Client: A phenylalanine stands out on the helical face of my target, an interleukin-19-like protein from Bufo. How does my nanobody meet it?

Target: MRTLFGYPGIVVFWIIRILGSNAIGNQCPVSTDIKEFKRSFEKVKDFLYDKDTITDVTLLKAKVLKHIQPFEQCCFLRNLGNFYVINVFPVLELSPVEQQRVLIHLANSVLSFSKELNKCHTDLRCPCGQQSHTIMKQFKEDYFKISATNAPIKAIGELNILFHWIEKNFLP

Starting nanobody: QVQLQESGGGLVQPGGSLRLSCAASGSVSTISNTGWYRQPPGKQREWVATIFDDGLILYADSVKGRFAISRDNAKNTVYLQMNDLKPEDTAVYYCNAPAPLSSSWGQGTQVTVSS

In silico complex, binder last:
């Protein structure tokens, strides 16, 4: 006879929670509020829109994102988030103090999200494959071809593409 | 709290070579994503090369084929081998060791390429 302390109900409840709301893939639960994360981005987008003068390059190509295999999607997000917090946010400073504060708030949201994905990767719940490495290599190559002044602005502005992809793939 | 020390700059004739070093002290993990930047006289700082923690190396188009970045993890040092130097390579060269939402810069080393 199996009791509730044998944990069959707890296991089912845990799986339902992971699958039902804030899980990147089936195995990486995140506590990040994706809707609040997106709202933080919308505030930054409002004052970066007219500073992005690069129209002939797209760093996050929707066709490429669409074809990322499900088991590589977590690693791609992890690598992309790590790139933003290391290479993008630290080099962009905005003159109005209030705009800088909004930018820092978004940057901290990306950092928090990236830390959760890094933990999943360390716990072997966010595996990496050749596809995610290839996509990230191309993204980095394209990023560094843009001038150091314009590249961070372009990359942050394209987060709308990323949020659309996250909402479509991970938020039922 | 990473401290960076650049060295190896100097005066060289066109076509010459120099090897820059960026030695890190403090946390070893921050040297693994290290980039070289340069600031030519009267111009904005521009990216030169980066070596990533996964071993990927990227170069600016203006230096590709002439410069080579490398890393010695045992010495916590990143190198920039600069060959076939041109007058337009004249700049203060900086190494940068980024960390999440922050970055550390060295003080810079002057490279002057002139006859």
């Amino acid at each position: 006879m199996r009791t509730l302390f044998g944990y069959p109900g707890i296991v089912v409840f845990w799986i339902i929670r992971i699958l039902g709301s804030n899980a990147i893939g089936n195995q990486c639960p995140v506590s990040t509020d994706i809707k609040e994360f997106k709202r933080s981005f919308e505030k930054v987008k409002d004052f970066l829109y007219d500073k992005d003068t690069i129209t002939d390059v797209t760093l996050l190509k929707a066709k490429v994102l669409k074809h990322i295999q499900p088991f590589e999607q977590c690693c791609f997000l992890r690598n992309l988030g790590n790139f933003y917090v290391i290479n993008v946010f630290p080099v962009l400073e905005l003159s109005p103090v209030e705009q800088q504060r909004v930018l820092i708030h978004l940057a901290n949201s990306v950092l928090s999200f990236s830390k959760e994905l890094n933990k999943c990767h360390t716990d072997l719940r966010c595996p990496c494959g050749q596809q995610s490495h290839t996509i990230m290599k191309q993204f980095k190559e394209d990023y560094f071809k843009i001038s150091a002044t314009n590249a961070p602005i372009k990359a942050i502005g394209e987060l709308n593409i990323l949020f659309h992809w996250i909402e479509k793939n991970f938020l039922p | 709290q990473v401290q960076l020390q650049e060295s190896g700059g100097g005066l060289v004739q066109p076509g010459g070579s120099l090897r820059l070093s960026c030695a890190a002290s403090g946390s070893v993990s921050t040297i693994s994503n290290t980039g070289w930047y340069r600031q030519p006289p009267g111009k904005q700082r521009e990216w030169v090369a980066t070596i990533f923690d996964d071993g990927l190396i990227l170069y600016a188009d203006s230096v590709k084929g002439r410069f080579a970045i490398s890393r010695d993890n045992a010495k916590n040092t990143v190198y920039l081998q600069m060959n076939d130097l041109k007058p337009e390579d004249t700049a203060v060269y900086y190494c940068n060791a980024p960390a999440p939402l922050s970055s550390s810069w060295g003080q810079g080393t002057q490279v002057t390429v002139s006859s």

Consultant: Numbering sequentially along each chain, that is target F144, contacted by nanobody W47, F52 and L58. The nanobody's CDR3 loop lies against target V85, I86 and L111. All structures and binding outcomes here are computational estimates, with nothing measured.

Client: What about A99T/P100V in CDR3? Both old residues graze target V85 and I86.

Consultant: Computed binding goes up, making this the best design so far. T99 stays peripheral, while V100 rests against target I86 and L111. Better hydrophobic contact may explain it, though neither edit is tested alone.

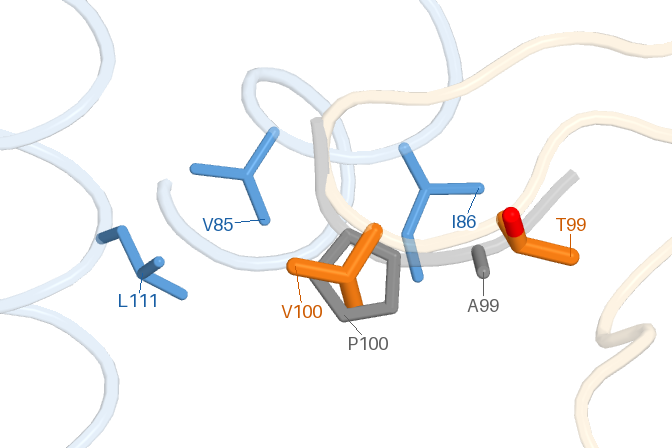
A99T/P100V beside target V85, I86 and L111, with old side chains gray, new ones orange and target residues blue. The close-ups each come from a single predicted structure, whose polar contacts are dashed; the text follows the consensus of the predictions, so the two can differ.

Client: On that background, T50S/S103H? T50 in CDR2 brushes target F144, and S103 in CDR3 brushes target P90.

Consultant: The pair is expected to hurt badly. S50 hydrogen-bonds to target N87, but the nanobody shifts and H103 finds no stable partner. Nanobody N33 loses its own bond to N87, and V100 leaves target I86.

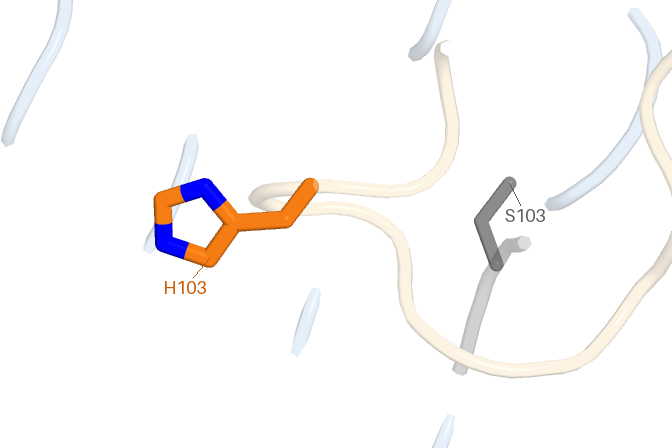
S103H, with the old nanobody overlaid on the new pose and no target residue near enough to draw.

Client: N33S/L58Y? N33 in CDR1 bonds to target N87, and L58 in CDR2 lies against target K140, E141 and F144.

Consultant: Computed binding falls sharply. No reliable pose emerges, so the cause is unclear, though serine may be too short for the N87 bond.

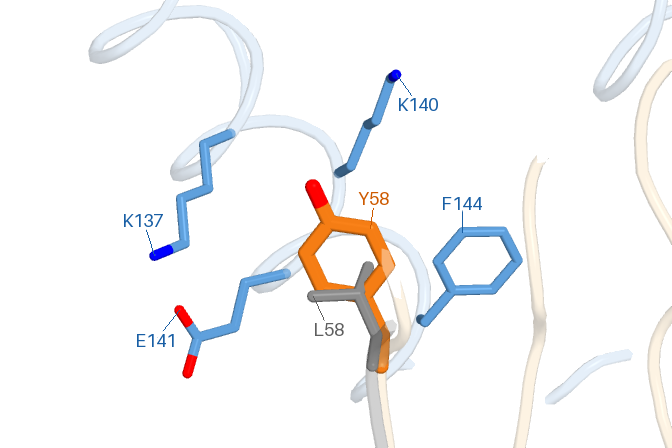
L58Y with target K137, K140, E141 and F144.

Client: L101I alone? This CDR3 leucine makes a backbone hydrogen bond with target V85 and nestles among target V85, A107 and L111.

Consultant: Computed binding drops steeply. I101 holds no lasting contact, the pose moves, and the N33 bond to target N87 disappears. Isoleucine branches right beside the backbone, which probably fits this spot poorly.

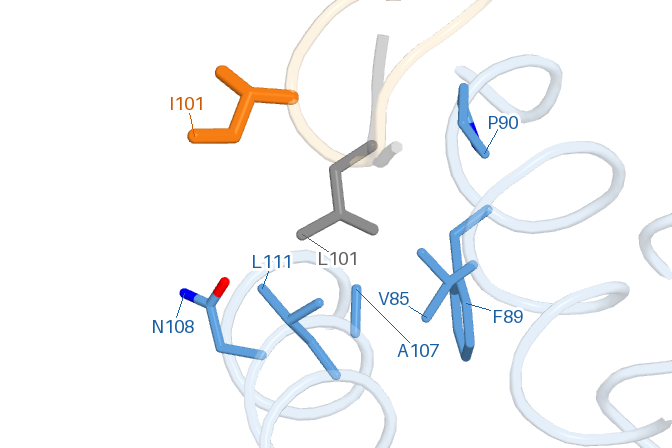
L101I with target V85, A107, N108 and L111.

Client: F52S/T99F? F52 in CDR2 covers target K140 and F144, while T99 skims target V85, I86 and P90.

Consultant: This is expected to hurt greatly, and no dependable pose is found. Removing the ring from target F144 could cost packing, or the new ring could crowd CDR3.

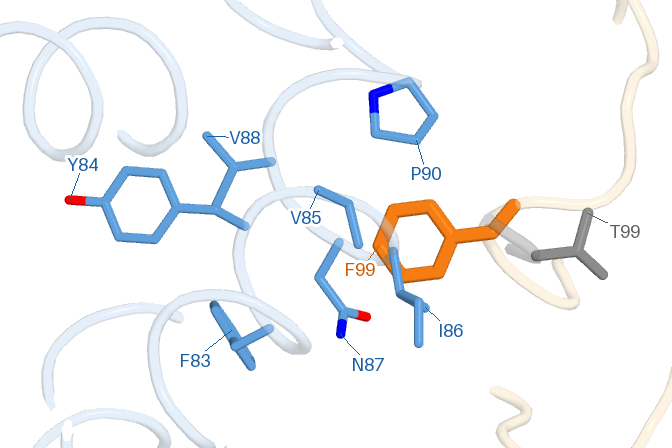
T99F overlaid on the earlier pose, near target V85, I86, N87 and P90.

Client: L56T/S103I? L56 in CDR2 leans on target K137, and S103 grazes target P90.

Consultant: Computed binding goes far down. The nanobody repositions, and neither new residue keeps a contact. Threonine may offer too little hydrophobic surface to the lysine's carbon chain, but I103 could also be responsible.

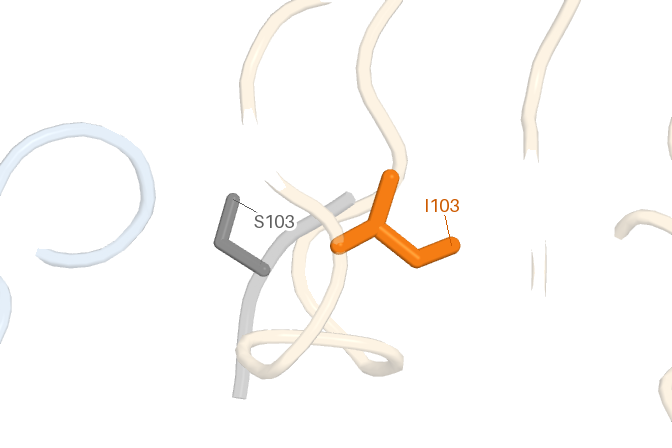
S103I, with the old nanobody overlaid on the new pose and no target residue within drawing range.

Client: L58R alone, where leucine meets target K140, E141 and F144?

Consultant: It is expected to hurt severely, leaving no trustworthy pose. Although target E141 is acidic, lysines surround it, so a positive charge plausibly suffers repulsion while sacrificing leucine's packing.

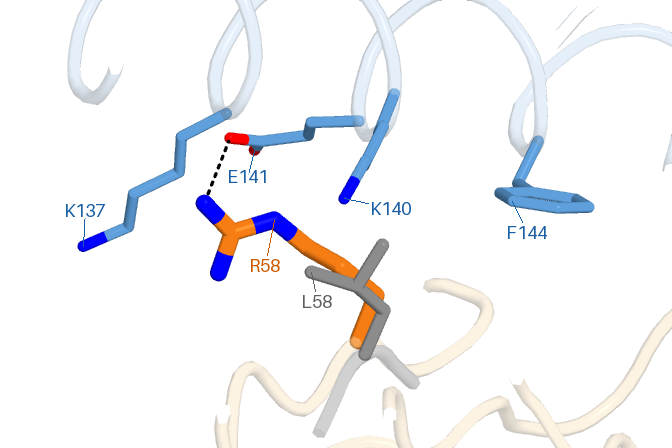
L58R with target K137, K140, E141 and F144.

Client: T50W/L58Y? T50 only skims target F144, while L58 presses on it and on target K140 and E141.

Consultant: Computed binding goes down, so the best design so far still carries only A99T/P100V. W50 meets target F144, Y58 keeps leucine's partners, and nanobody Y37 and W47 reach target A148. These added contacts leave the decline unexplained.

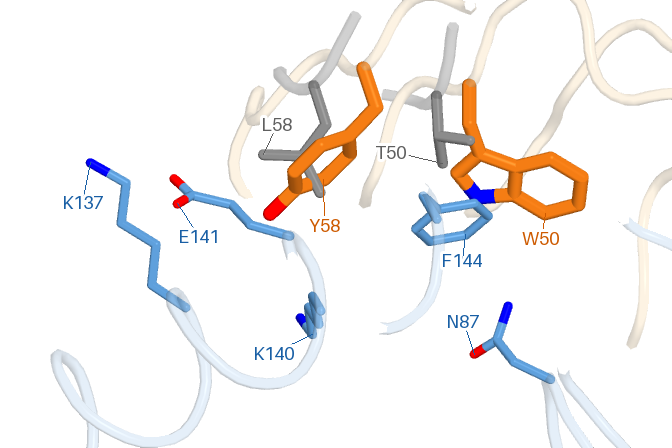
T50W/L58Y with target N87, K140, E141 and F144.

Client: S103Q alone, replacing the serine that brushes target P90?

Consultant: That is expected to help, and it joins the best design so far. Q103 lightly touches target P90 and V91. A longer, flexible polar side chain may suit this edge, though such faint contact explains little.

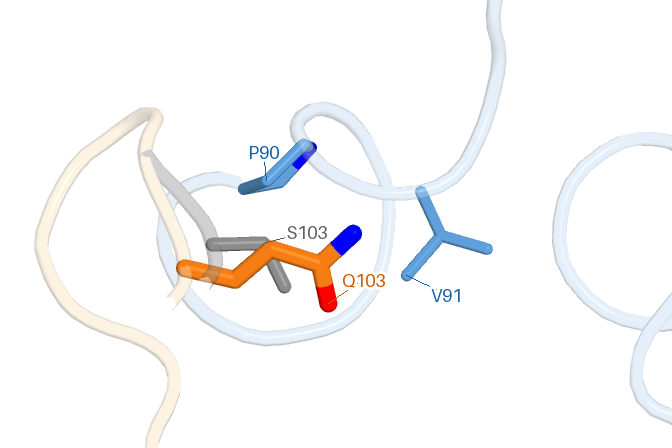
S103Q with target P90 and V91.

Client: S102A? This CDR3 serine just reaches target I86 and P90.

Consultant: Computed binding holds about level, so S102 stays. Alanine makes the same light contacts, suggesting the hydroxyl contributes little.

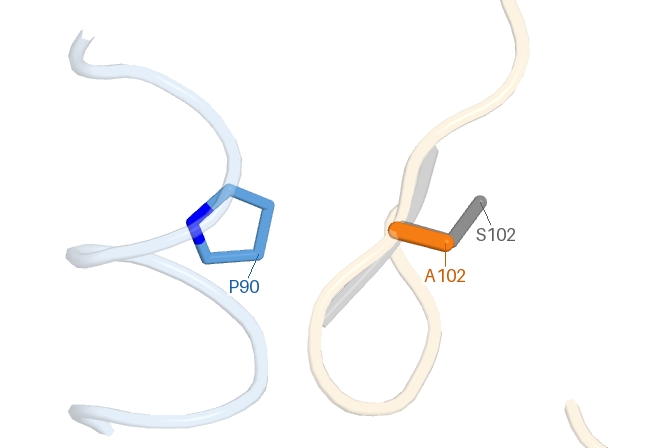
S102A beside target P90.

Client: N33T/F52H? N33 bonds to target N87, and F52 rests on target K140 and F144.

Consultant: Down goes computed binding, by a wide margin. In a shifted pose, both new residues merely graze the region of target V85 and L111, and nanobody L56 leaves target K137. Changing a polar and an aromatic contact together probably unseats the nanobody.

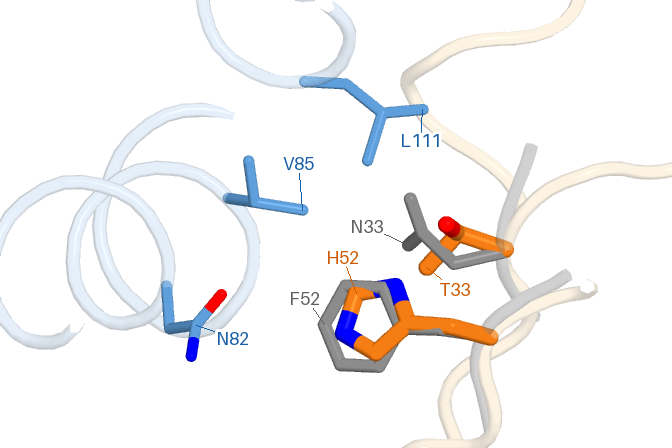
N33T/F52H, with the old nanobody overlaid on the new pose, near target N82, V85 and L111.

Client: P98Y/S102L in CDR3? P98 sits against target I86, and S102 grazes target I86 and P90.

Consultant: The candidate is expected to hurt. Y98 spreads over target I86, N87 and V91, and L102 remains peripheral, but nanobody V100 loses its packing on I86. The added bulk may displace it.

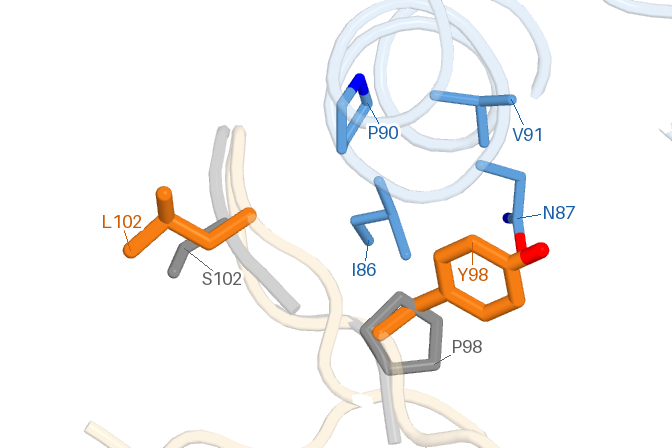
P98Y/S102L with target I86, N87, P90 and V91.

Client: P98R/L101M? P98 contacts target I86, while L101 bonds to target V85's backbone and packs against V85 and L111.

Consultant: Computed binding rises, and both edits enter the best design so far. R98 lies against target N87 and hydrogen-bonds to it. M101 retains leucine's contacts and reaches target A107, although V100 leaves target L111. Unbranched methionine may fit where isoleucine does not, but either edit could supply the gain.

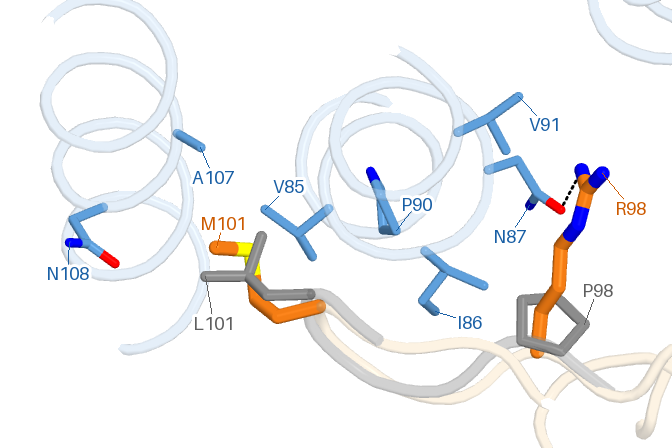
P98R/L101M with target V85, I86, N87, A107 and N108.

Client: S32N/T99S? S32 in CDR1 rests on target I86, and T99 skims target V85 and I86.

Consultant: Computed binding is essentially unchanged, so neither is kept. The contacts persist, suggesting both positions tolerate modest polar substitutions.

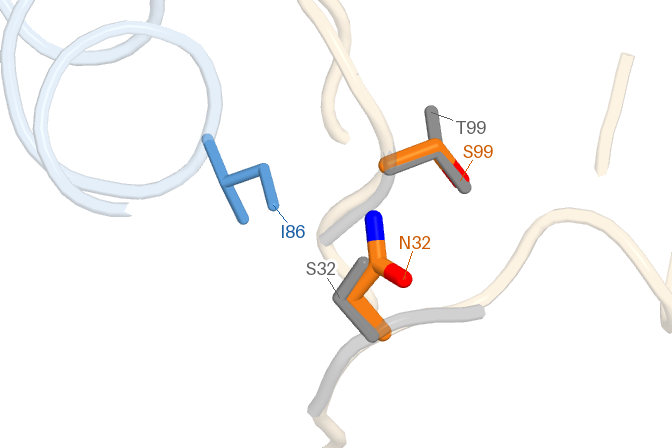
S32N/T99S beside target I86.

Client: R98N/T99K? R98 bonds to target N87, and T99 brushes target V85 and I86.

Consultant: Computed binding stays roughly the same, and the pair is not adopted. N98 contacts target I86 instead, K99 remains peripheral, and nanobody Q103 settles against target V91. Arginine's bond therefore looks dispensable, unless those changes compensate.

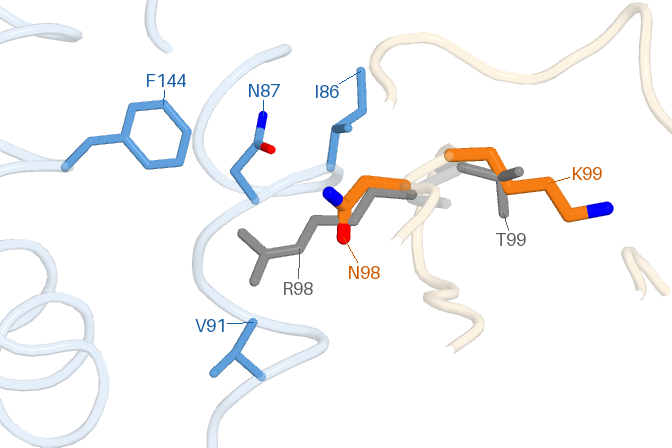
R98N/T99K with target I86, N87, V91 and F144.

Client: Which design comes out best overall?

Consultant: The one carrying P98R/A99T/P100V/L101M/S103Q. Its interface is confidently modelled, and its computed binding is far above the start.

Final nanobody: QVQLQESGGGLVQPGGSLRLSCAASGSVSTISNTGWYRQPPGKQREWVATIFDDGLILYADSVKGRFAISRDNAKNTVYLQMNDLKPEDTAVYYCNARTVMSQSWGQGTQVTVSS

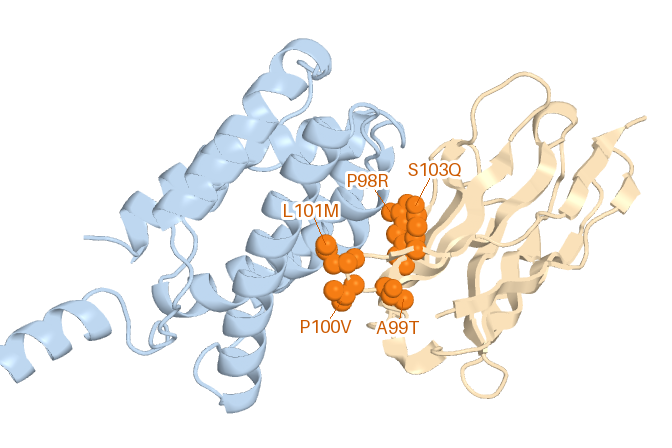
The final complex, with the target pale blue, the nanobody pale orange and changed side chains as orange spheres.

Client: So what does this target want from a binder?

Consultant: The predictions favor hydrophobic contact on two patches. Against target V85, A107 and L111, they favor methionine or leucine at nanobody position 101, with its backbone bond intact and V100 alongside on target I86. Against target K137, K140 and F144, they favor keeping aromatic W47 and F52 and aliphatic L56 and L58.

Between the patches, target N87 takes hydrogen bonds from nanobody N33 and R98, of which R98 appears replaceable. At the edge, glutamine is favored at nanobody position 103, while positions 32, 99 and 102 accept some modest substitutions.

The clearest things to avoid are isoleucine at 101 and arginine at 58. Replacing N33, F52 or L56, or adding large rings at 50, 58, 98 or 99, also looks unfavorable in the predictions, though that evidence comes only from paired edits.